Interviewer: The binder covers a largely hydrophobic patch where the N-terminal stretch, a loop and several helices of a bacterial four helix bundle protein meet.

The target: MGVIKRFEDLVAWQEARKLSQAIRALCRQGALAKDYALCDQLRRASASAMTNIAEGFDNESRAEFGRFLTIARRSVVEVQSLLYTALDDGLIDESTFRHHYNMAGRTKSIIHNLRRSLNMNTKRIAESPATYATIDTPDTIDTIDTPDTTDTNDTHDTT

The starting 64-residue minibinder: MMSKEEKELEKLKDRVTIQFIIKDHNASIRGDKKRRKELSKEYDEFLKKRNEYRKKHFPESVKQ

Predicted starting complex, target first:
């Protein structure tokens, strides 16, 4: 596998794109489609995740890439929060909520893992590459007992 | 304190490191443990060559 030259080759971007496509499709259907303000917020947040990953990739700095990934992850969290609003207002059913919430959770986890890897010491990466990529994508039914999945993060980066 | 040439070497390290991180991240998502080991070995070799180059060309920056 040669040099990665395009943001389209990042799994994190691919997952954010899938989420954005699902959110846009959701916003075209049923009662949710009639709540124009909520749909606008959902579309903007999911698109922001994609654009920040792409913009972060275009940088040659680990710190700047990490900063954009932080923004992207926050945008995915915003999608999850807005999905609760759609559920609570009866605009989507629980099955639809759970599907999109879990898709966002997968996207969030993938972005989080990439960001963590960017913060690791270069020597530590070379010595223990498996440890900096410790989280595979969450994808089990066990993560759906509550909508709040594996979003306990290490907040060493509080900036 | 760093010369222009040393700053360019650090930029190269950053680019190579980002490439390694992205490739390893993609391999991790795919569950490709063999590819992850290959990437780690390639990155270690890069760091060794870079460290040897720094010792030879920027000895003042490489403190013992």
């Amino acid at each position: 596998m040669g040099v990665i030259k395009r943001f389209e080759d990042l799994v994190a971007w691919q997952e954010a794109r899938k989420l954005s496509q699902a959110i846009r499709a959701l916003c075209r259907q049923g009662a949710l489609a009639k709540d124009y303000a909520l749909c606008d917020q959902l579309r903007r947040a999911s698109a922001s995740a994609m654009t920040n990953i792409a913009e972060g990739f275009d940088n040659e700095s680990r710190a700047e890439f990490g900063r954009f990934l932080t923004i992207a992850r926050r945008s995915v969290v915003e999608v999850q929060s807005l999905l609760y609003t759609a559920l609570d207002d009866g605009l989507i059913d629980e099955s639809t909520f759970r599907h999109h919430y879990n898709m966002a959770g997968r996207t969030k986890s993938i972005i989080h893992n990439l960001r963590r890897s960017l913060n690791m010491n270069t020597k530590r990466i070379a010595e223990s590459p498996a440890t900096y990529a410790t989280i595979d994508t969450p994808d089990t039914i066990d993560t759906i007992d509550t909508p709040d999945t594996t979003d306990t993060n290490d907040t060493h980066d509080t900036t | 304190m760093m010369s222009k040439e040393e700053k360019e070497l650090e930029k190269l390290k950053d680019r190579v490191t980002i490439q390694f991180i992205i490739k390893d991240h993609n391999a991790s998502i795919r569950g490709d443990k063999k590819r992850r080991k290959e990437l780690s070995k390639e990155y270690d070799e890069f760091l060794k060559k870079r460290n040897e180059y720094r010792k030879k060309h920027f000895p003042e920056s490489v403190k013992q």

How do they fit together?

Designer: Mostly through the binder's first helix. Its I18, I21 and I22 rest on target residues including F65, L118 and F57, while its H25 and N26 hydrogen-bond to the target's backbone. Every structure and outcome here is computed, not measured.

Interviewer: With I21->W + I29->L, is the binder predicted to become less sticky?

Designer: Yes, far less. Its I21 lay against the target's S117, L118 and I125, and its I29 against V11 and I110; now no reliable pose emerges. Tryptophan may be too bulky, but either mutation could be responsible.

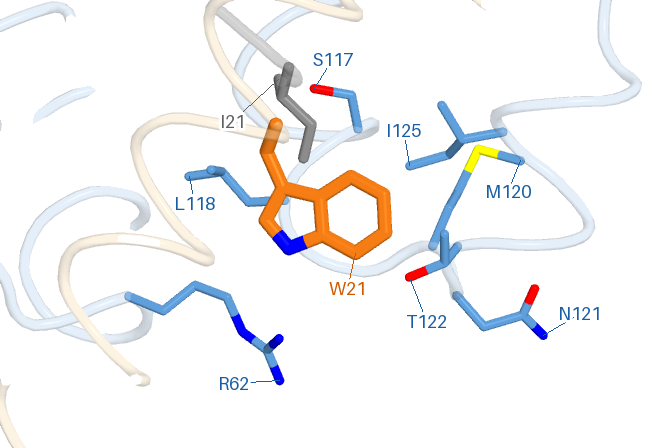
I21->W near the target's S117, L118 and I125, with the old side chain gray, the new one orange and target residues blue. Only one of the repeated predictions is pictured each time, with dashes for its possible hydrogen bonds; only those that persist from model to model count as bonds in the text.

Interviewer: Does K23->E weaken the predicted interaction?

Designer: No, it is essentially unaffected. Glutamate gives up contact with the target's I4 but keeps the hydrogen bond to G2's backbone, suggesting that charge matters little here.

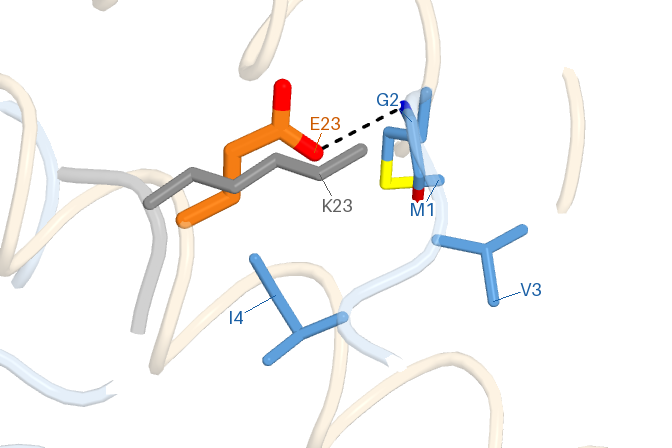
K23->E beside target residues M1 to I4.

Interviewer: Does I22->L + K23->E tighten or loosen the modelled complex?

Designer: Neither. Leucine keeps isoleucine's target partners, I4, L10, F57 and F65, and adds L114, while glutamate bonds to the backbone of V3 instead of G2. The starting design remains the current lead.

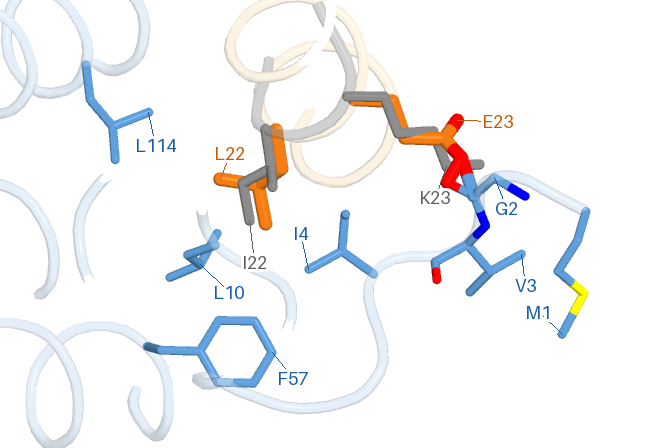
I22->L + K23->E with the target's V3, I4, L10 and F57.

Interviewer: Does D14->E raise predicted binding?

Designer: It does. Aspartate only grazed the target's E60. Glutamate forms a salt bridge with the target's R62 and a hydrogen bond to its backbone, probably thanks to its extra methylene. Although the binder's R15 leaves E60, this becomes the current lead.

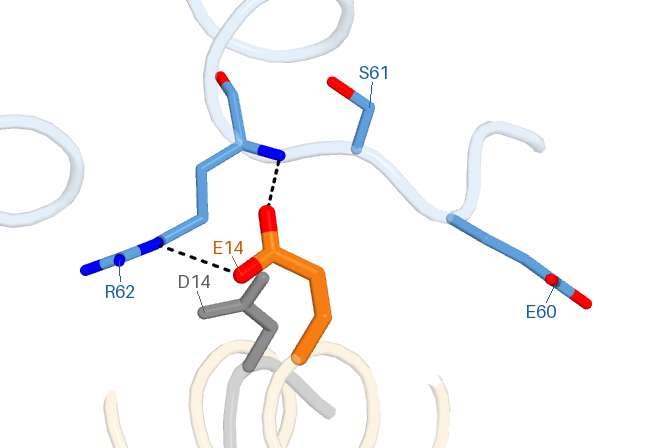
D14->E beside the target's E60, S61 and R62.

Interviewer: Does I21->Q make a better binder in the model?

Designer: No, a much worse one, with no convincing placement. A polar amide presumably suits the target's greasy L118 and I125 poorly.

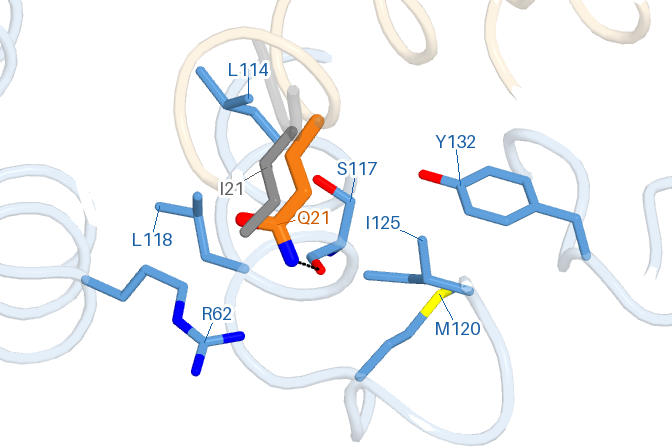
I21->Q near the target's S117, L118 and I125.

Interviewer: Is the binder expected to be less sticky with N26->R?

Designer: No, about equally sticky. Arginine loses the hydrogen bonds to the backbone of the target's D9 and V11, but still touches V11. The pose shifts, which may compensate.

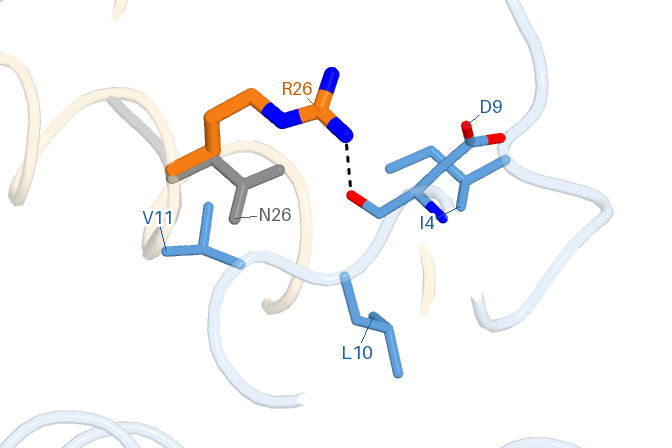
N26->R near the target's D9 and V11, with the old binder laid onto the new pose.

Interviewer: Does K23->E + D24->P weaken the computed interaction?

Designer: Yes, severely, leaving no trustworthy pose. The binder's D24 only brushed the target's I125, but it sits within a helix, which proline tends to break. Since K23->E alone was neutral earlier, proline is the likely cause.

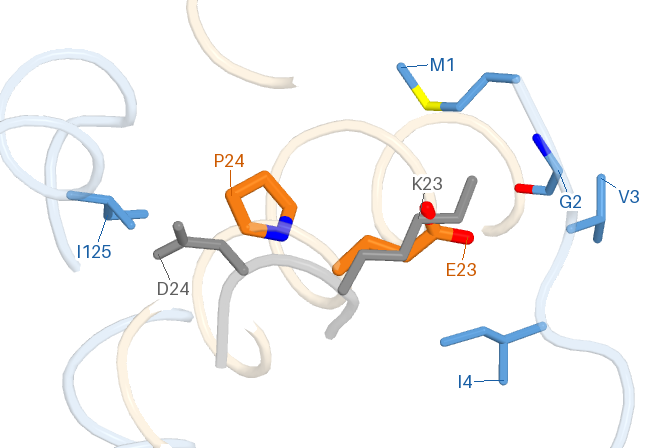
K23->E + D24->P laid onto the earlier pose, near the target's G2, I4 and I125.

Interviewer: Does I21->L tighten or loosen the modelled complex?

Designer: It loosens it greatly. Leucine touches the same target residues, S117, L118 and I125, so the contacts don't explain it. With tryptophan and glutamine also faring badly, I infer that isoleucine's particular shape matters.

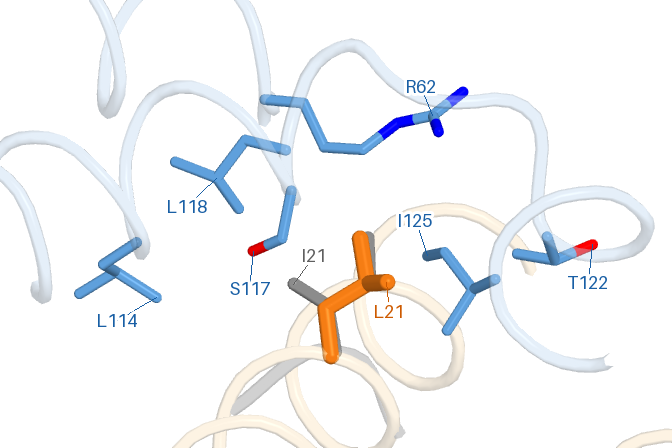
I21->L among the target's S117, L118 and I125.

Interviewer: Does E42->K raise predicted binding?

Designer: It lowers it. Neither side chain, on the binder's second helix, touches the target consistently. The pose changes, but the contacts offer no reason.

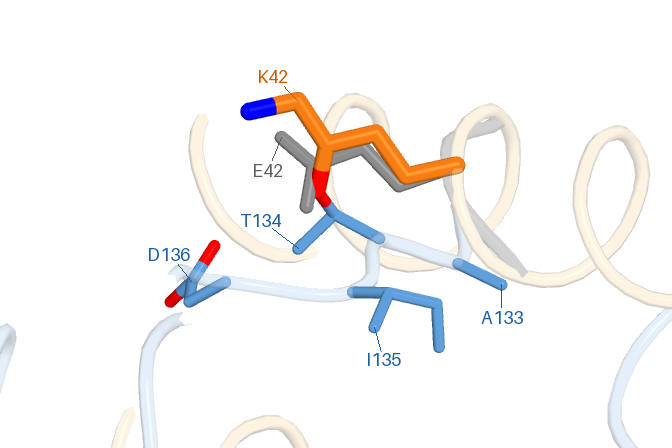
E42->K near target residues A133 to D136, with the old binder laid onto the new pose.

Interviewer: Is H25->Q predicted to make a better binder?

Designer: No, a worse one. Glutamine keeps the hydrogen bond to the backbone of the target's I110, still touches L114 and reaches Y132, but stops packing against I110 and N113. Histidine's compact ring probably fits better.

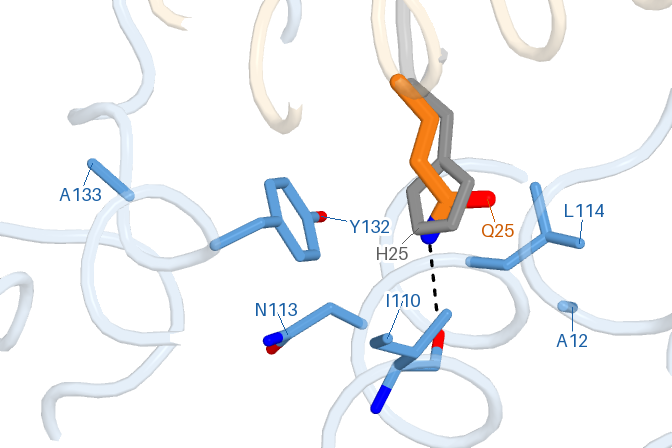
H25->Q with the target's I110, N113, L114 and Y132.

Interviewer: With I22->L alone, does the modelled binder become less sticky?

Designer: Yes. Leucine again adds the target's L114, but the binder's H25 loses its hydrogen bond to I110, which may be the cost. It was neutral alongside K23->E on the starting design, so context seems to matter.

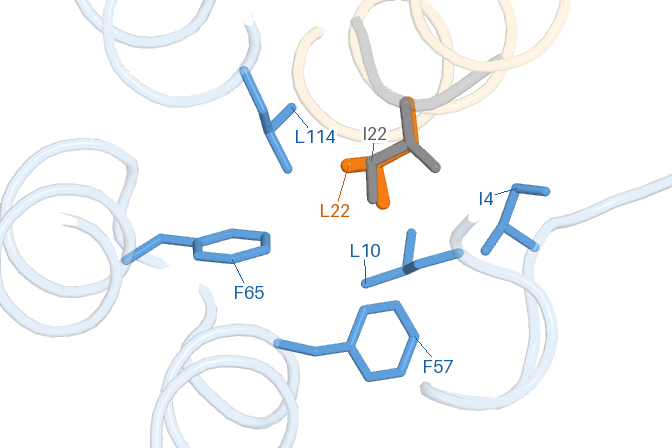
I22->L among the target's I4, L10, F57, F65 and L114.

Interviewer: Does Y43->L weaken the predicted interaction?

Designer: No, it is about the same. Both side chains reach from the second helix to the target's T122, a contact that apparently needs no aromatic ring.

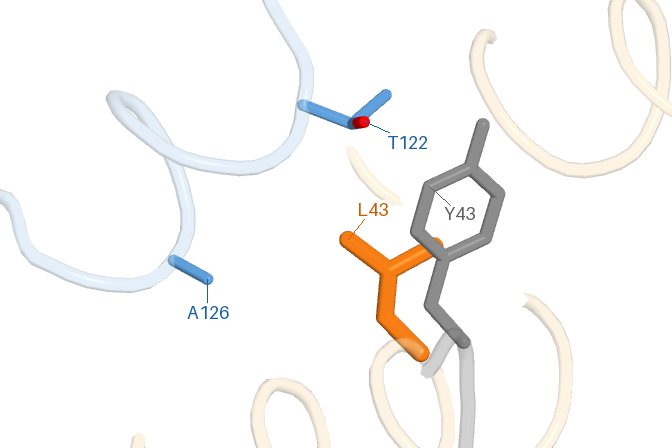
Y43->L beside the target's T122 and A126.

Interviewer: Does H25->Y + S28->Y tighten or loosen the modelled complex?

Designer: It loosens it considerably. Both tyrosines reach the target's Y132, and Y28 also meets D136, where serine only skimmed A130. But position 25 loses its hydrogen bond to the target's I110, and the binder's I21 slips from I125 to T122. The added bulk may displace the helix, though I can't separate the mutations.

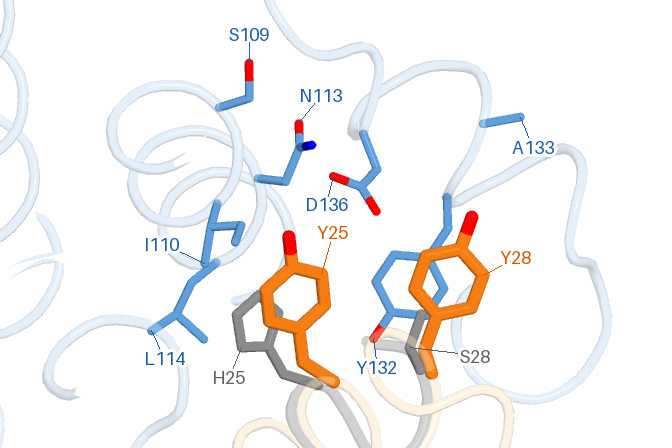
H25->Y + S28->Y with the target's I110, Y132 and D136.

Interviewer: Does I22->R + R30->Y raise predicted binding?

Designer: It lowers it sharply, and no dependable pose remains. The binder's R30 hardly met the target's V11, whereas its I22 nestled among I4, L10, F57 and F65. I suspect the charge in that hydrophobic pocket, but this round doesn't isolate it.

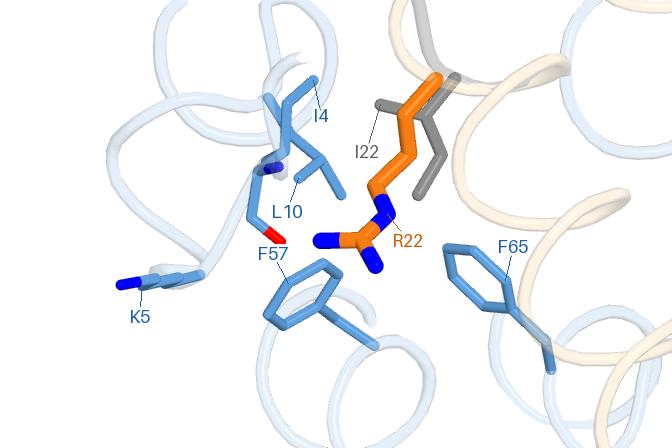
I22->R laid onto the earlier pose, among the target's I4, L10, F57 and F65.

Interviewer: Does D44->N make a better binder in the model?

Designer: Yes. Aspartate had no lasting contact, while asparagine settles against the target's A126, though the binder's Y43 leaves T122. A neutral amide is probably easier to place beside alanine than a charge. It joins E14 in the current lead.

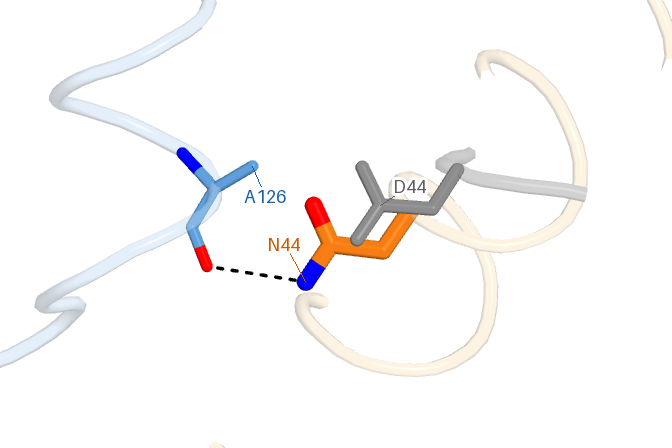
D44->N beside the target's A126.

Interviewer: With K23->L + N26->Q, is the binder predicted to become less sticky?

Designer: No, stickier. Leucine trades lysine's hydrogen bond for packing against the target's M1, G2 and I4. Glutamine keeps the bonds to the target's D9 and V11 and adds contact with L10. The pose shifts, and the binder's F20, L39 and E42 also engage M1. Neither mutation earns sole credit, and both enter the current lead.

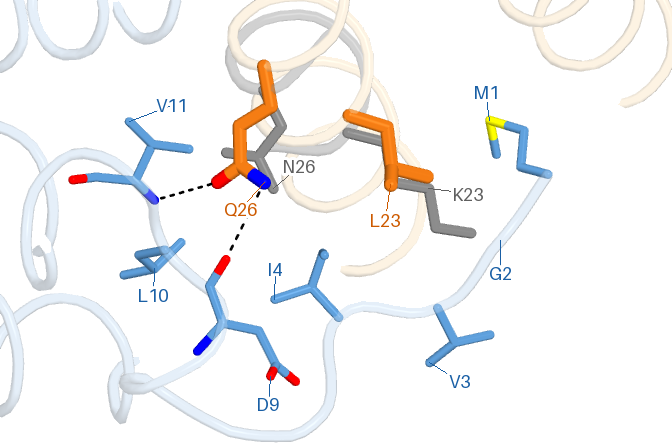
K23->L + N26->Q with the target's M1, I4, D9, L10 and V11.

Interviewer: Does E14->L weaken the computed interaction?

Designer: Yes. Leucine touches the target's E60 and R62 but can form neither the salt bridge nor the hydrogen bond. The pose shifts, and the binder's I18 loses S61 and F65. Glutamate appears to anchor this end of the helix.

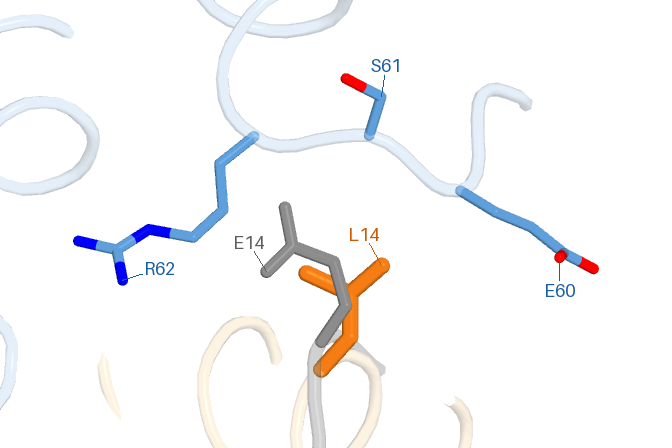
E14->L beside the target's E60, S61 and R62.

Interviewer: Does K13->Q + Q26->L tighten or loosen the modelled complex?

Designer: It loosens it greatly. Position 13 lets go of the target's T122. Leucine touches the target's I4 and V11 but loses the backbone hydrogen bonds, and the binder's H25 and I29 both leave I110. Arginine shed those bonds harmlessly earlier, so their loss may not be the whole explanation, and either mutation could contribute.

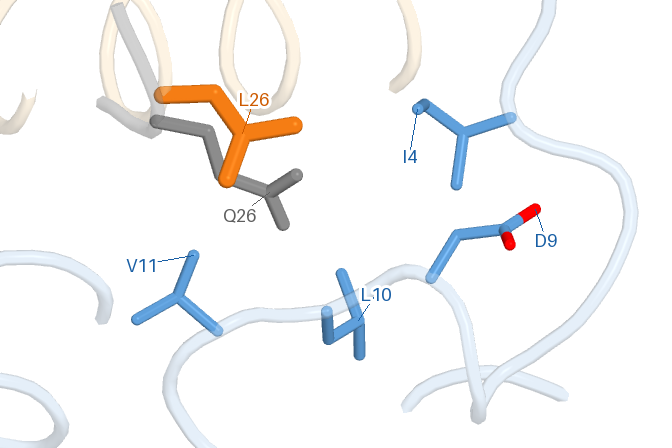
Q26->L with the target's I4, D9, L10 and V11.

Interviewer: Does R36->W raise predicted binding?

Designer: It lowers it. Arginine, on the second helix, lightly touched the target's P129 and A130, and tryptophan finds no stable partner. Such faint contacts hardly explain the drop.

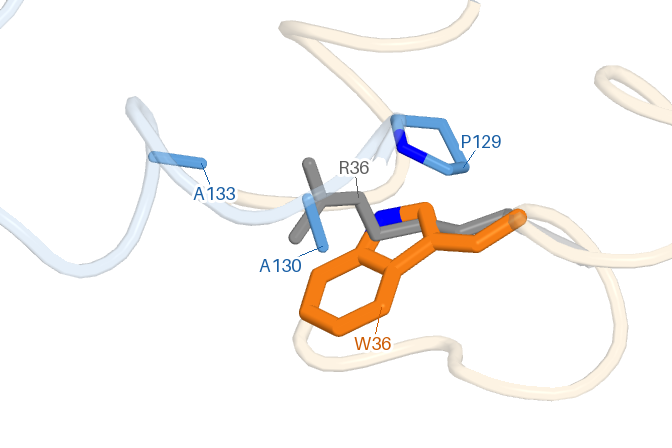
R36->W near the target's P129, A130 and A133.

Interviewer: Which design comes out best?

Designer: The one carrying D14->E + K23->L + N26->Q + D44->N. Its predicted binding is far better than the start's, with a confidently modelled interface.

Its sequence: MMSKEEKELEKLKERVTIQFIILDHQASIRGDKKRRKELSKEYNEFLKKRNEYRKKHFPESVKQ

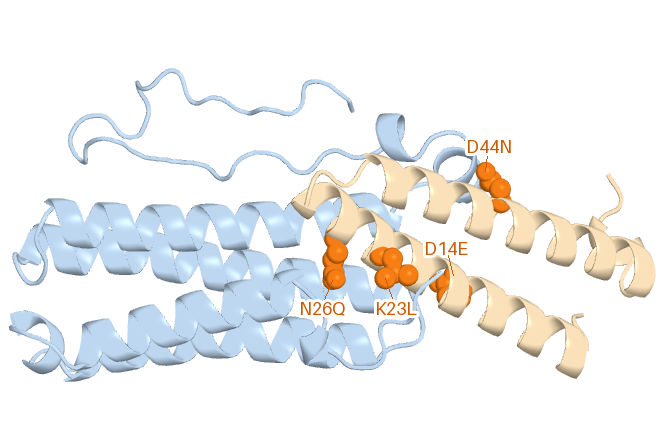
The final complex, with the target pale blue, the binder pale orange and side chains that differ from the start as orange spheres.

Interviewer: What does this target want from a binder?

Designer: The predictions favor a helix with a closely fitted hydrophobic face: I18 against the target's F65, I21 against L118 and I125, and I22 in the pocket lined by L10 and F57. Isoleucine 21 looks especially hard to replace.

Around that core, they favor glutamate at binder position 14 for the target's R62, and histidine at 25 for packing and a backbone bond at I110. Leucine at 23 and glutamine at 26, favored as a pair, hold the target's N-terminal stretch. On the second helix, neutral asparagine at 44 suits the target's A126.

They disfavor proline within the first helix, polar or charged side chains at 21 and 22, and probably bulky aromatics around 21, 25 and 28. Even swapping isoleucine for leucine, or mutating peripheral positions such as 36 and 42, can cost predicted binding.